Client: The target is a chaperonin from Aspergillus, possibly a single domain of it: MIRTNLSIAAEILRREIKQMIPEAAGPLPTIPENQRQQTHVDVDVDEDTYGNKNYTGSLLEIKCTQLSKAMGVGEKDWGYRVTHFPGNTTIKNDRKEMYLVPLSKGFILTPGGLLSEGTYTYVTHDMVISEGTAVFIVSE

My starting minibinder is: MSKIDKIELEEIDDDDDILAAKAQIGKYELYFLALDKKILRVLVYDEDTDELVYEKYDDNVKNIKEAKKAMKKYFKKLIEYLKQ

Folding the sequences together gives this model.
């Protein structure tokens, strides 16, 4: 398991993605109405029987593609997932090749330990994941 | 400036389509991003609270050179704004 600091471009994109995901963005105050910008865009959500929330959307796909490119991993047919985990979730890493980008604090892997926002982690094993939100970049 | 942090600029030569920069003013982290030559994104976070306290998308830029010029103008404005 190898941790790497995000580039400036990647960190900006990570923060933009974070703001699109309700569980990751948190209950922060709204930006004043006079500011022109895109503060929140509708994303689709699908909750599975384990309580995992998987987020999709065309803008989210664009930003995740830009994120993987900024990380230097977007040169292949790599996919992404943006998921909020309610805690104690087993993640199968069948391809043994996954990049994990935390969108929330307190994100813990077993094995692996605490993952920090502002980094990405290359993971080659199955893991149990605590409550948190992340972008997963996986090979196809 | 004795207290003003330096802008860290990230340029990719062969792309020329990407401007990414950050700066620190006290507890505030400033981010500047232009990926598509048409929009400069300006984001400011309060790093003590993790709160987004300023957001601007400037669509009056036509290329990376204009984005860089606009970034410097926003940085100067934000120095004055955030000192208050």
């Amino acid at each position: 398991m190898i941790r790497t600091n995000l580039s400036i471009a990647a960190e900006i994109l990570r923060r933009e993605i974070k703001q699109m995901i309700p569980e990751a963005a948190g209950p922060l105050p709204t930006i004043p109405e006079n500011q022109r910008q895109q503060t929140h865009v509708d994303v689709d959500v699908d909750e599975d029987t384990y309580g995992n929330k998987n987020y999709t959307g065309s803008l989210l796909e664009i930003k995740c593609t830009q994120l993987s490119k900024a990380m230097g991993v977007g040169e292949k047919d790599w996919g992404y997932r943006v998921t909020h985990f309610p805690g104690n979730t087993t993640i199968k890493n069948d391809r043994k090749e996954m990049y994990l980008v935390p969108l929330s604090k307190g994100f813990i892997l077993t094995p692996g330990g605490l993952l920090s926002e502002g980094t990405y982690t290359y993971v080659t094993h199955d893991m149990v994941i605590s409550e948190g939100t992340a972008v997963f970049i996986v090979s196809e | 400036m004795s207290k003003i942090d330096k802008i860290e600029l990230e340029e990719i030569d062969d792309d020329d389509d990407i401007l990414a920069a950050k700066a620190q003013i006290g507890k505030y982290e400033l981010y500047f991003l232009a990926l598509d030559k048409k929009i400069l994104r300006v984001l400011v976070y309060d790093e003590d609270t993790d709160e987004l306290v300023y957001e601007k998308y400037d669509d009056n830029v036509k290329n990376i050179k204009e984005a860089k010029k606009a970034m410097k103008k926003y940085f100067k404005k934000l120095i004055e704004y955030l000192k208050q």

Consultant: All structures and binding effects here are a model's predictions, plausible guesses rather than measurements.

Client: Does E10H weaken or strengthen the binder's grip?

Consultant: Neither, the predicted grip is essentially unchanged. On the binder's first strand, E10 rests against target I8 and hydrogen-bonds to the backbone of target A9. Histidine only grazes I8, so those contacts seem dispensable. The starting design remains the current lead.

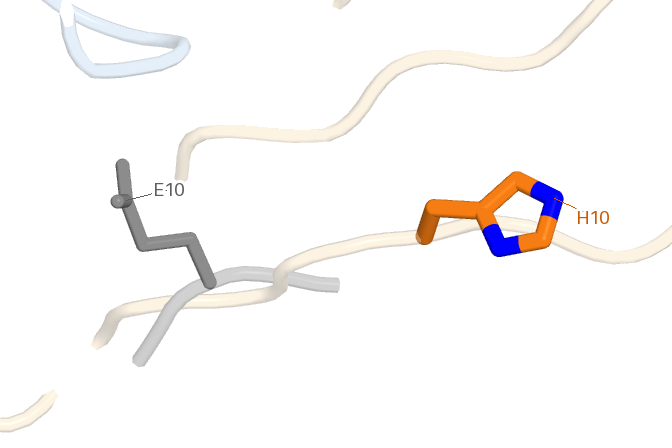
E10H, with the old side chain gray and the new one orange; target residues, blue in these close-ups, are too distant to appear here. These views use one predicted model apiece and draw its polar contacts as dashes; only those that persist from model to model count as bonds in the text.

Client: True or false: relative to the current lead, Y31F favors binding.

Consultant: False; predicted binding is about the same, so Y31 stays. On the third strand, either ring lies against the target's helical residues E11, I12 and R15, which suggests the ring matters more than the hydroxyl. Binder E29 gains a salt bridge to target R15, without evident benefit.

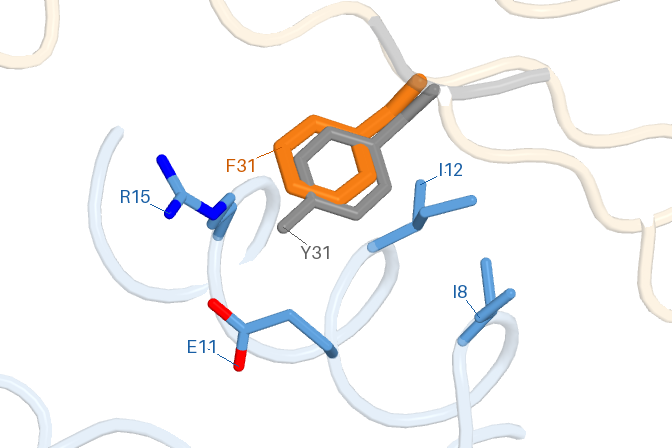
Y31F with target I8, E11, I12 and R15.

Client: With Y31W, does the binder become less sticky?

Consultant: Yes, it is predicted to be less sticky. Tryptophan keeps tyrosine's contacts and also reaches target I8, but binder L35 loses target L13. The larger ring may shift how the sheet sits on the helix, which new contacts from binder E29 and L52 do not offset.

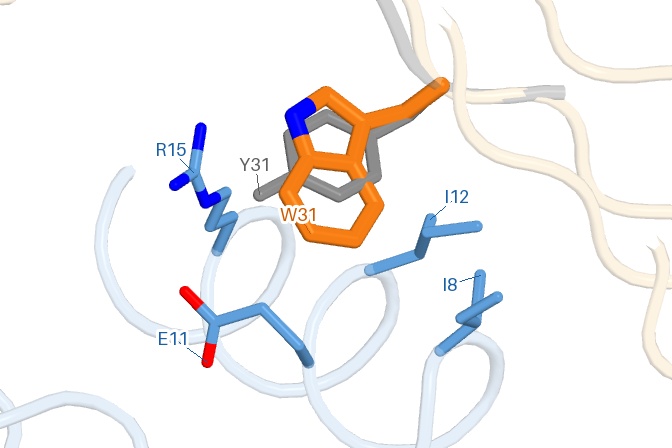
Y31W with target I8, E11, I12 and R15.

Client: Would E55N make a stronger or weaker binder?

Consultant: Weaker, as modelled. E55, on the fifth strand, brushes target I31 and the stretch from Q35 to T39. The shorter, neutral asparagine makes no lasting contact, and binder Y57 loses its hydrogen bond to target E16. Glutamate's reach or charge may help seat this strand.

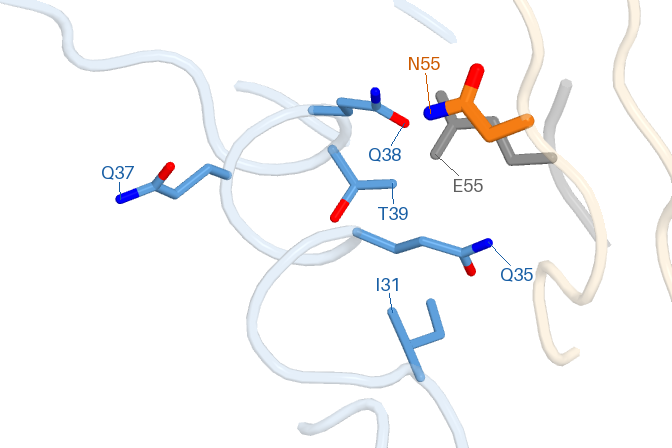
E55N with target I31, Q35, Q37, Q38 and T39.

Client: Does A20F improve complementarity at the interface?

Consultant: No, predicted binding worsens sharply. A20, on the second strand, nestles against target I8 and A9. With phenylalanine, the model cannot place the binder reliably. Probably a methyl group fits this close approach and a ring does not.

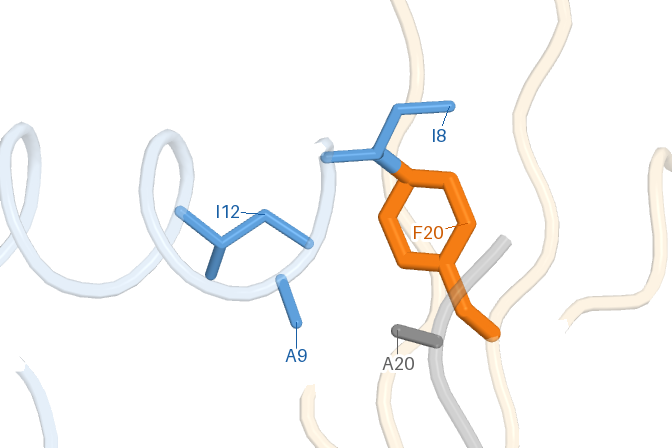
A20F with target I8, A9 and I12.

Client: What does D59E do to the grip?

Consultant: The computed grip hardly changes, so D59 stays. Neither acid holds a steady target contact from this binder loop, and the extra methylene preserves the charge.

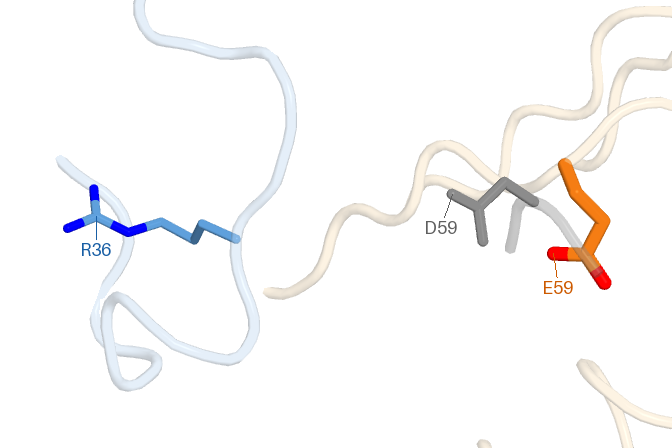
D59E with target R36.

Client: True or false: A21I favors binding.

Consultant: False; it is predicted to disfavor binding. A21, on the second strand, lightly touches target I8 and I12, while isoleucine only skims I8. Binder Y31 gains target I8 and binder E29 pairs with target R15, but binder L33 loses target L13. The added bulk may disturb neighboring packing.

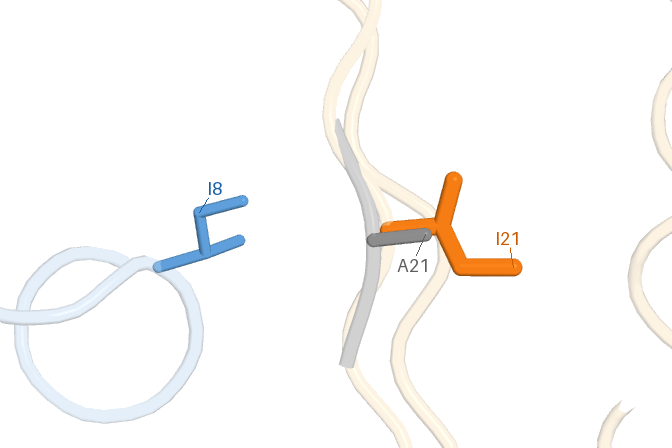
A21I with target I8.

Client: Is the K77E variant less sticky?

Consultant: No, it is expected to be about equally sticky, and K77 stays. This position on the binder's helix has no lasting target contact with either charge. Binder Y31 gains a hydrogen bond to target R15, with no apparent payoff.

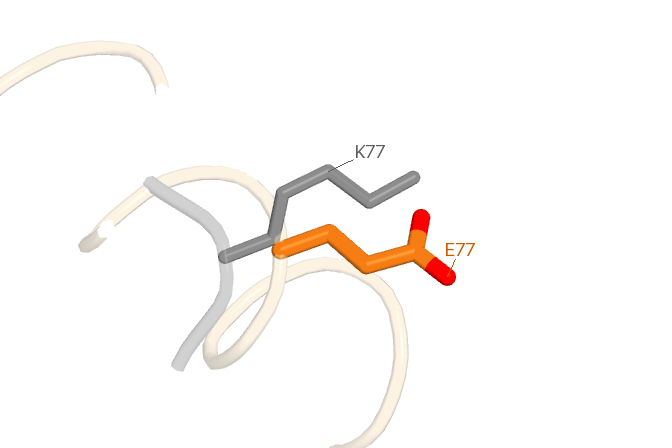
K77E, with no target residue near enough to show.

Client: Would you call L52Y a stronger or weaker binder?

Consultant: Much weaker, by prediction. L52, on the fifth strand, grazes L28 and I31 in a target loop. Tyrosine lies against target Q19 instead, and binder L35 loses target L13, although binder E29 and Y31 gain polar contacts with target R15. A flexible aliphatic side chain may suit that hydrophobic loop better than a long, polar-tipped ring.

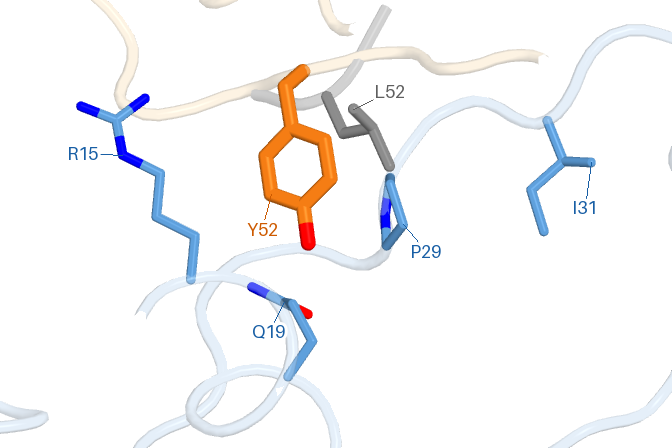
L52Y with target R15, Q19, P29 and I31.

Client: Does L33R improve the fit to the target?

Consultant: No, modelled binding is about unchanged, so L33 stays. From the third strand, leucine covers target A9, I12 and L13; arginine keeps I12 and L13, presumably through its aliphatic stem. Binder L35 loses its contacts and binder Y57 its bond to target E16. A new salt bridge from binder D14 to target K69 and a hydrogen bond from binder Y31 to target R15 may compensate.

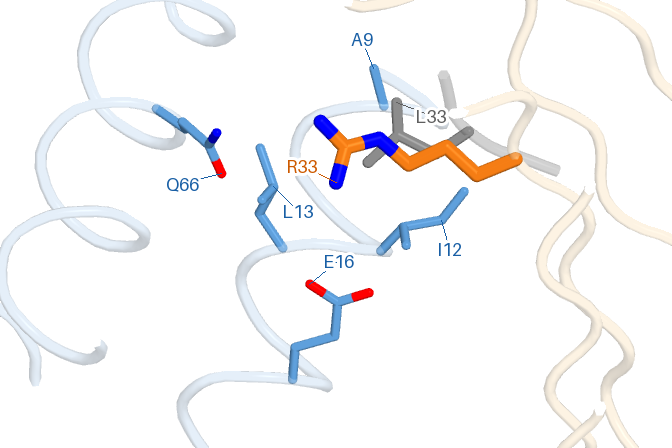
L33R with target A9, I12, L13, E16 and Q66.

Client: Does A21K loosen or tighten the grip?

Consultant: It loosens the predicted grip. Like isoleucine, lysine loses alanine's light touch on target I12 and only brushes I8, though binder I18 gains target A70. Since both a hydrophobic and a charged replacement fare worse, size is the likely problem.

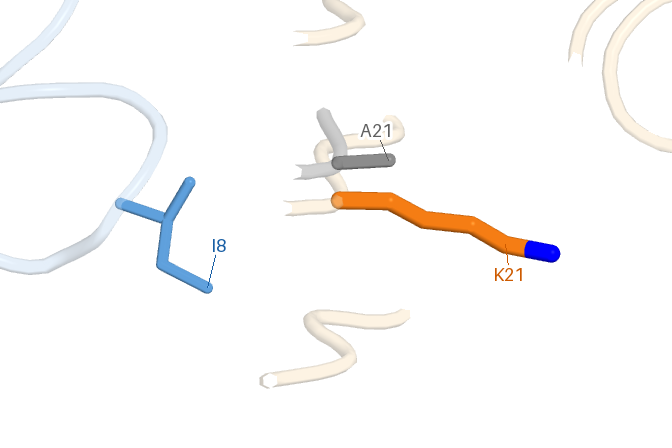
A21K with target I8.

Client: True or false: I39E favors binding.

Consultant: True, according to the prediction, and it joins the current lead. Neither residue makes steady target contact from this binder loop. Elsewhere, binder Y31 hydrogen-bonds to target R15, binder L52 meets target P29, and binder D50 is no longer close to the like-charged target E117. The effect seems indirect, and the contacts do not settle its cause.

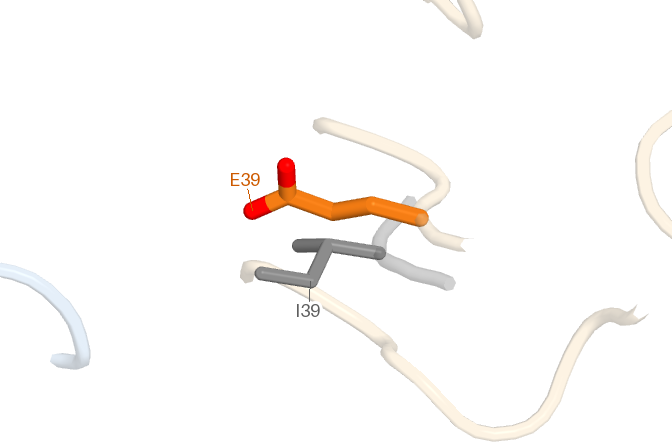
I39E, with no target residue near enough to show.

Client: With E47D added, is the binder less sticky?

Consultant: Yes, less sticky in the model. E47, in a binder loop, forms a salt bridge with target R15. Aspartate keeps the charge but loses the bridge, probably because it is too short. Binder E29 pairs with R15 instead, without making up the loss.

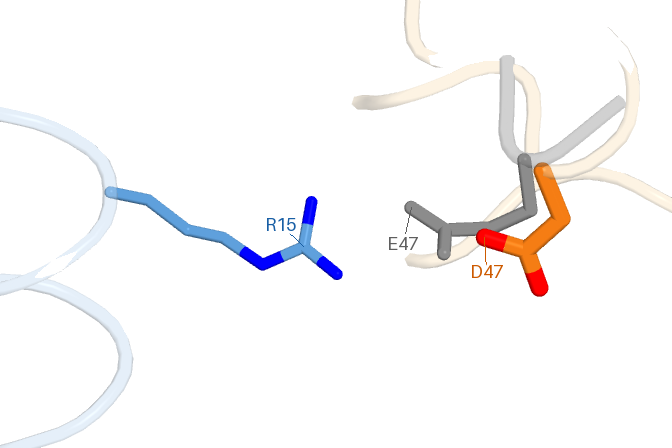
E47D with target R15.

Client: Is the binder stronger or weaker with E51R?

Consultant: Stronger, as predicted, so the current lead now carries I39E/E51R. On the fifth strand, E51 touches target P27, while arginine spans both P27 and P29; its long side chain plausibly suits the proline rings. Binder Y45 gains a hydrogen bond to the backbone of target R15, and binder Y45 and L52 both reach target Q19, though binder E10 leaves target I8.

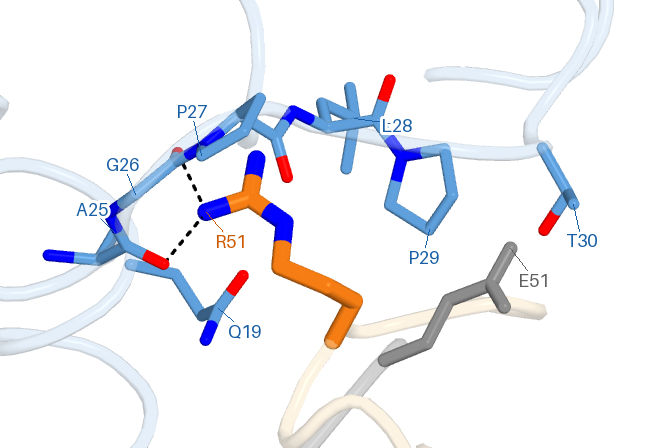
E51R with target Q19 and the stretch from A25 to T30.

Client: Does E55Q improve complementarity?

Consultant: No, computed binding worsens. In the current lead, E55 sits against the target loop, hydrogen-bonding to the backbone of Q37, Q38 and T39 and to the T39 side chain. Glutamine merely grazes Q38 and T39, and binder L43, E47 and L52 lose contacts too. The length is similar, so the carboxylate, a good acceptor for backbone NH groups, probably matters.

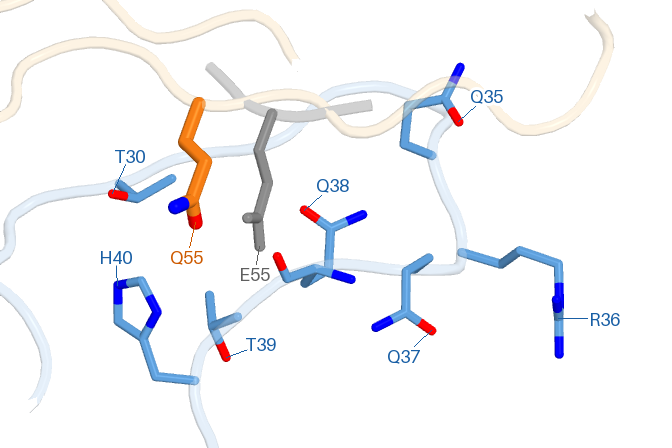
E55Q with target T30 and the stretch from Q35 to H40.

Client: Does E55K strengthen or weaken the grip?

Consultant: It weakens the predicted grip. Lysine cannot accept glutamate's hydrogen bonds and only brushes target I31, Q35 and T39. Binder Y31 and Y45 also lose their bonds to target R15, and binder L52 leaves target T39. Together with asparagine and glutamine, this points to a need for the carboxylate.

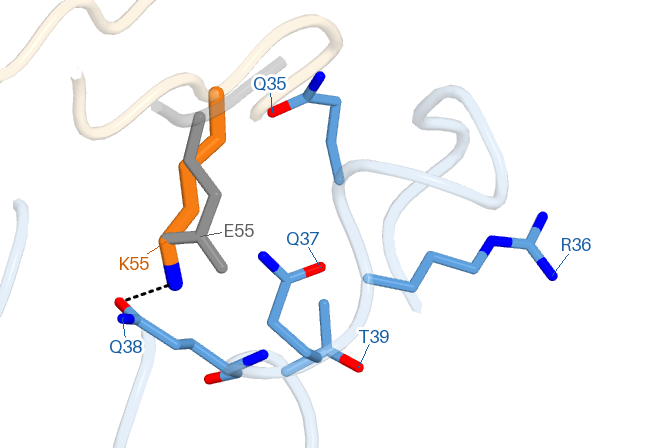
E55K with the target stretch from Q35 to T39.

Client: Which design is best overall?

Consultant: The I39E/E51R design, predicted to bind far better than the start, with a confidently modelled interface: MSKIDKIELEEIDDDDDILAAKAQIGKYELYFLALDKKELRVLVYDEDTDRLVYEKYDDNVKNIKEAKKAMKKYFKKLIEYLKQ

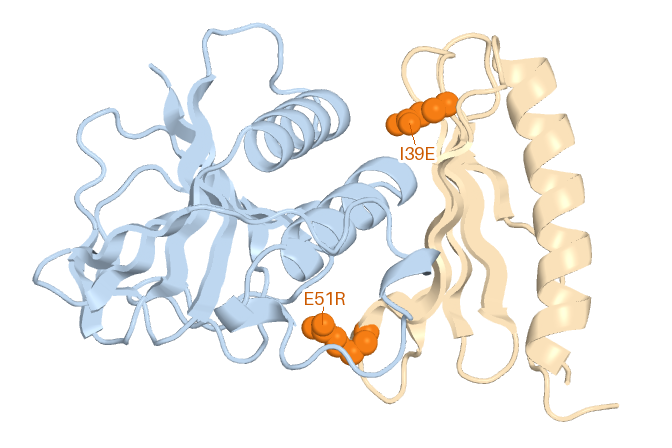
The final complex, with the target pale blue, the binder pale orange and the side chains that differ from the start as orange spheres.

Client: What does this target want from a binder?

Consultant: The predictions favor a close-fitting sheet over target I8, A9, I12 and L13, with alanine at binder positions 20 and 21, tyrosine or phenylalanine at 31, and leucine or arginine at 33. Target R15 favors an acid with glutamate's reach at binder 47. Binder R41 and Y57 engage target E16, and binder Y45 and D50 engage target R15 and Q19, though no trial edits those positions.

Along the target's loops, the predictions favor arginine at binder 51 against the prolines, leucine at 52, and glutamate at 55 for the backbone from Q37 to T39. Glutamate at binder 39 appears to help indirectly, while positions 10, 59 and 77 tolerate the edits tried. The models argue against bulk at binder 20 or 21, tryptophan at 31, tyrosine at 52, a shorter acid at 47, and giving up the carboxylate at 55.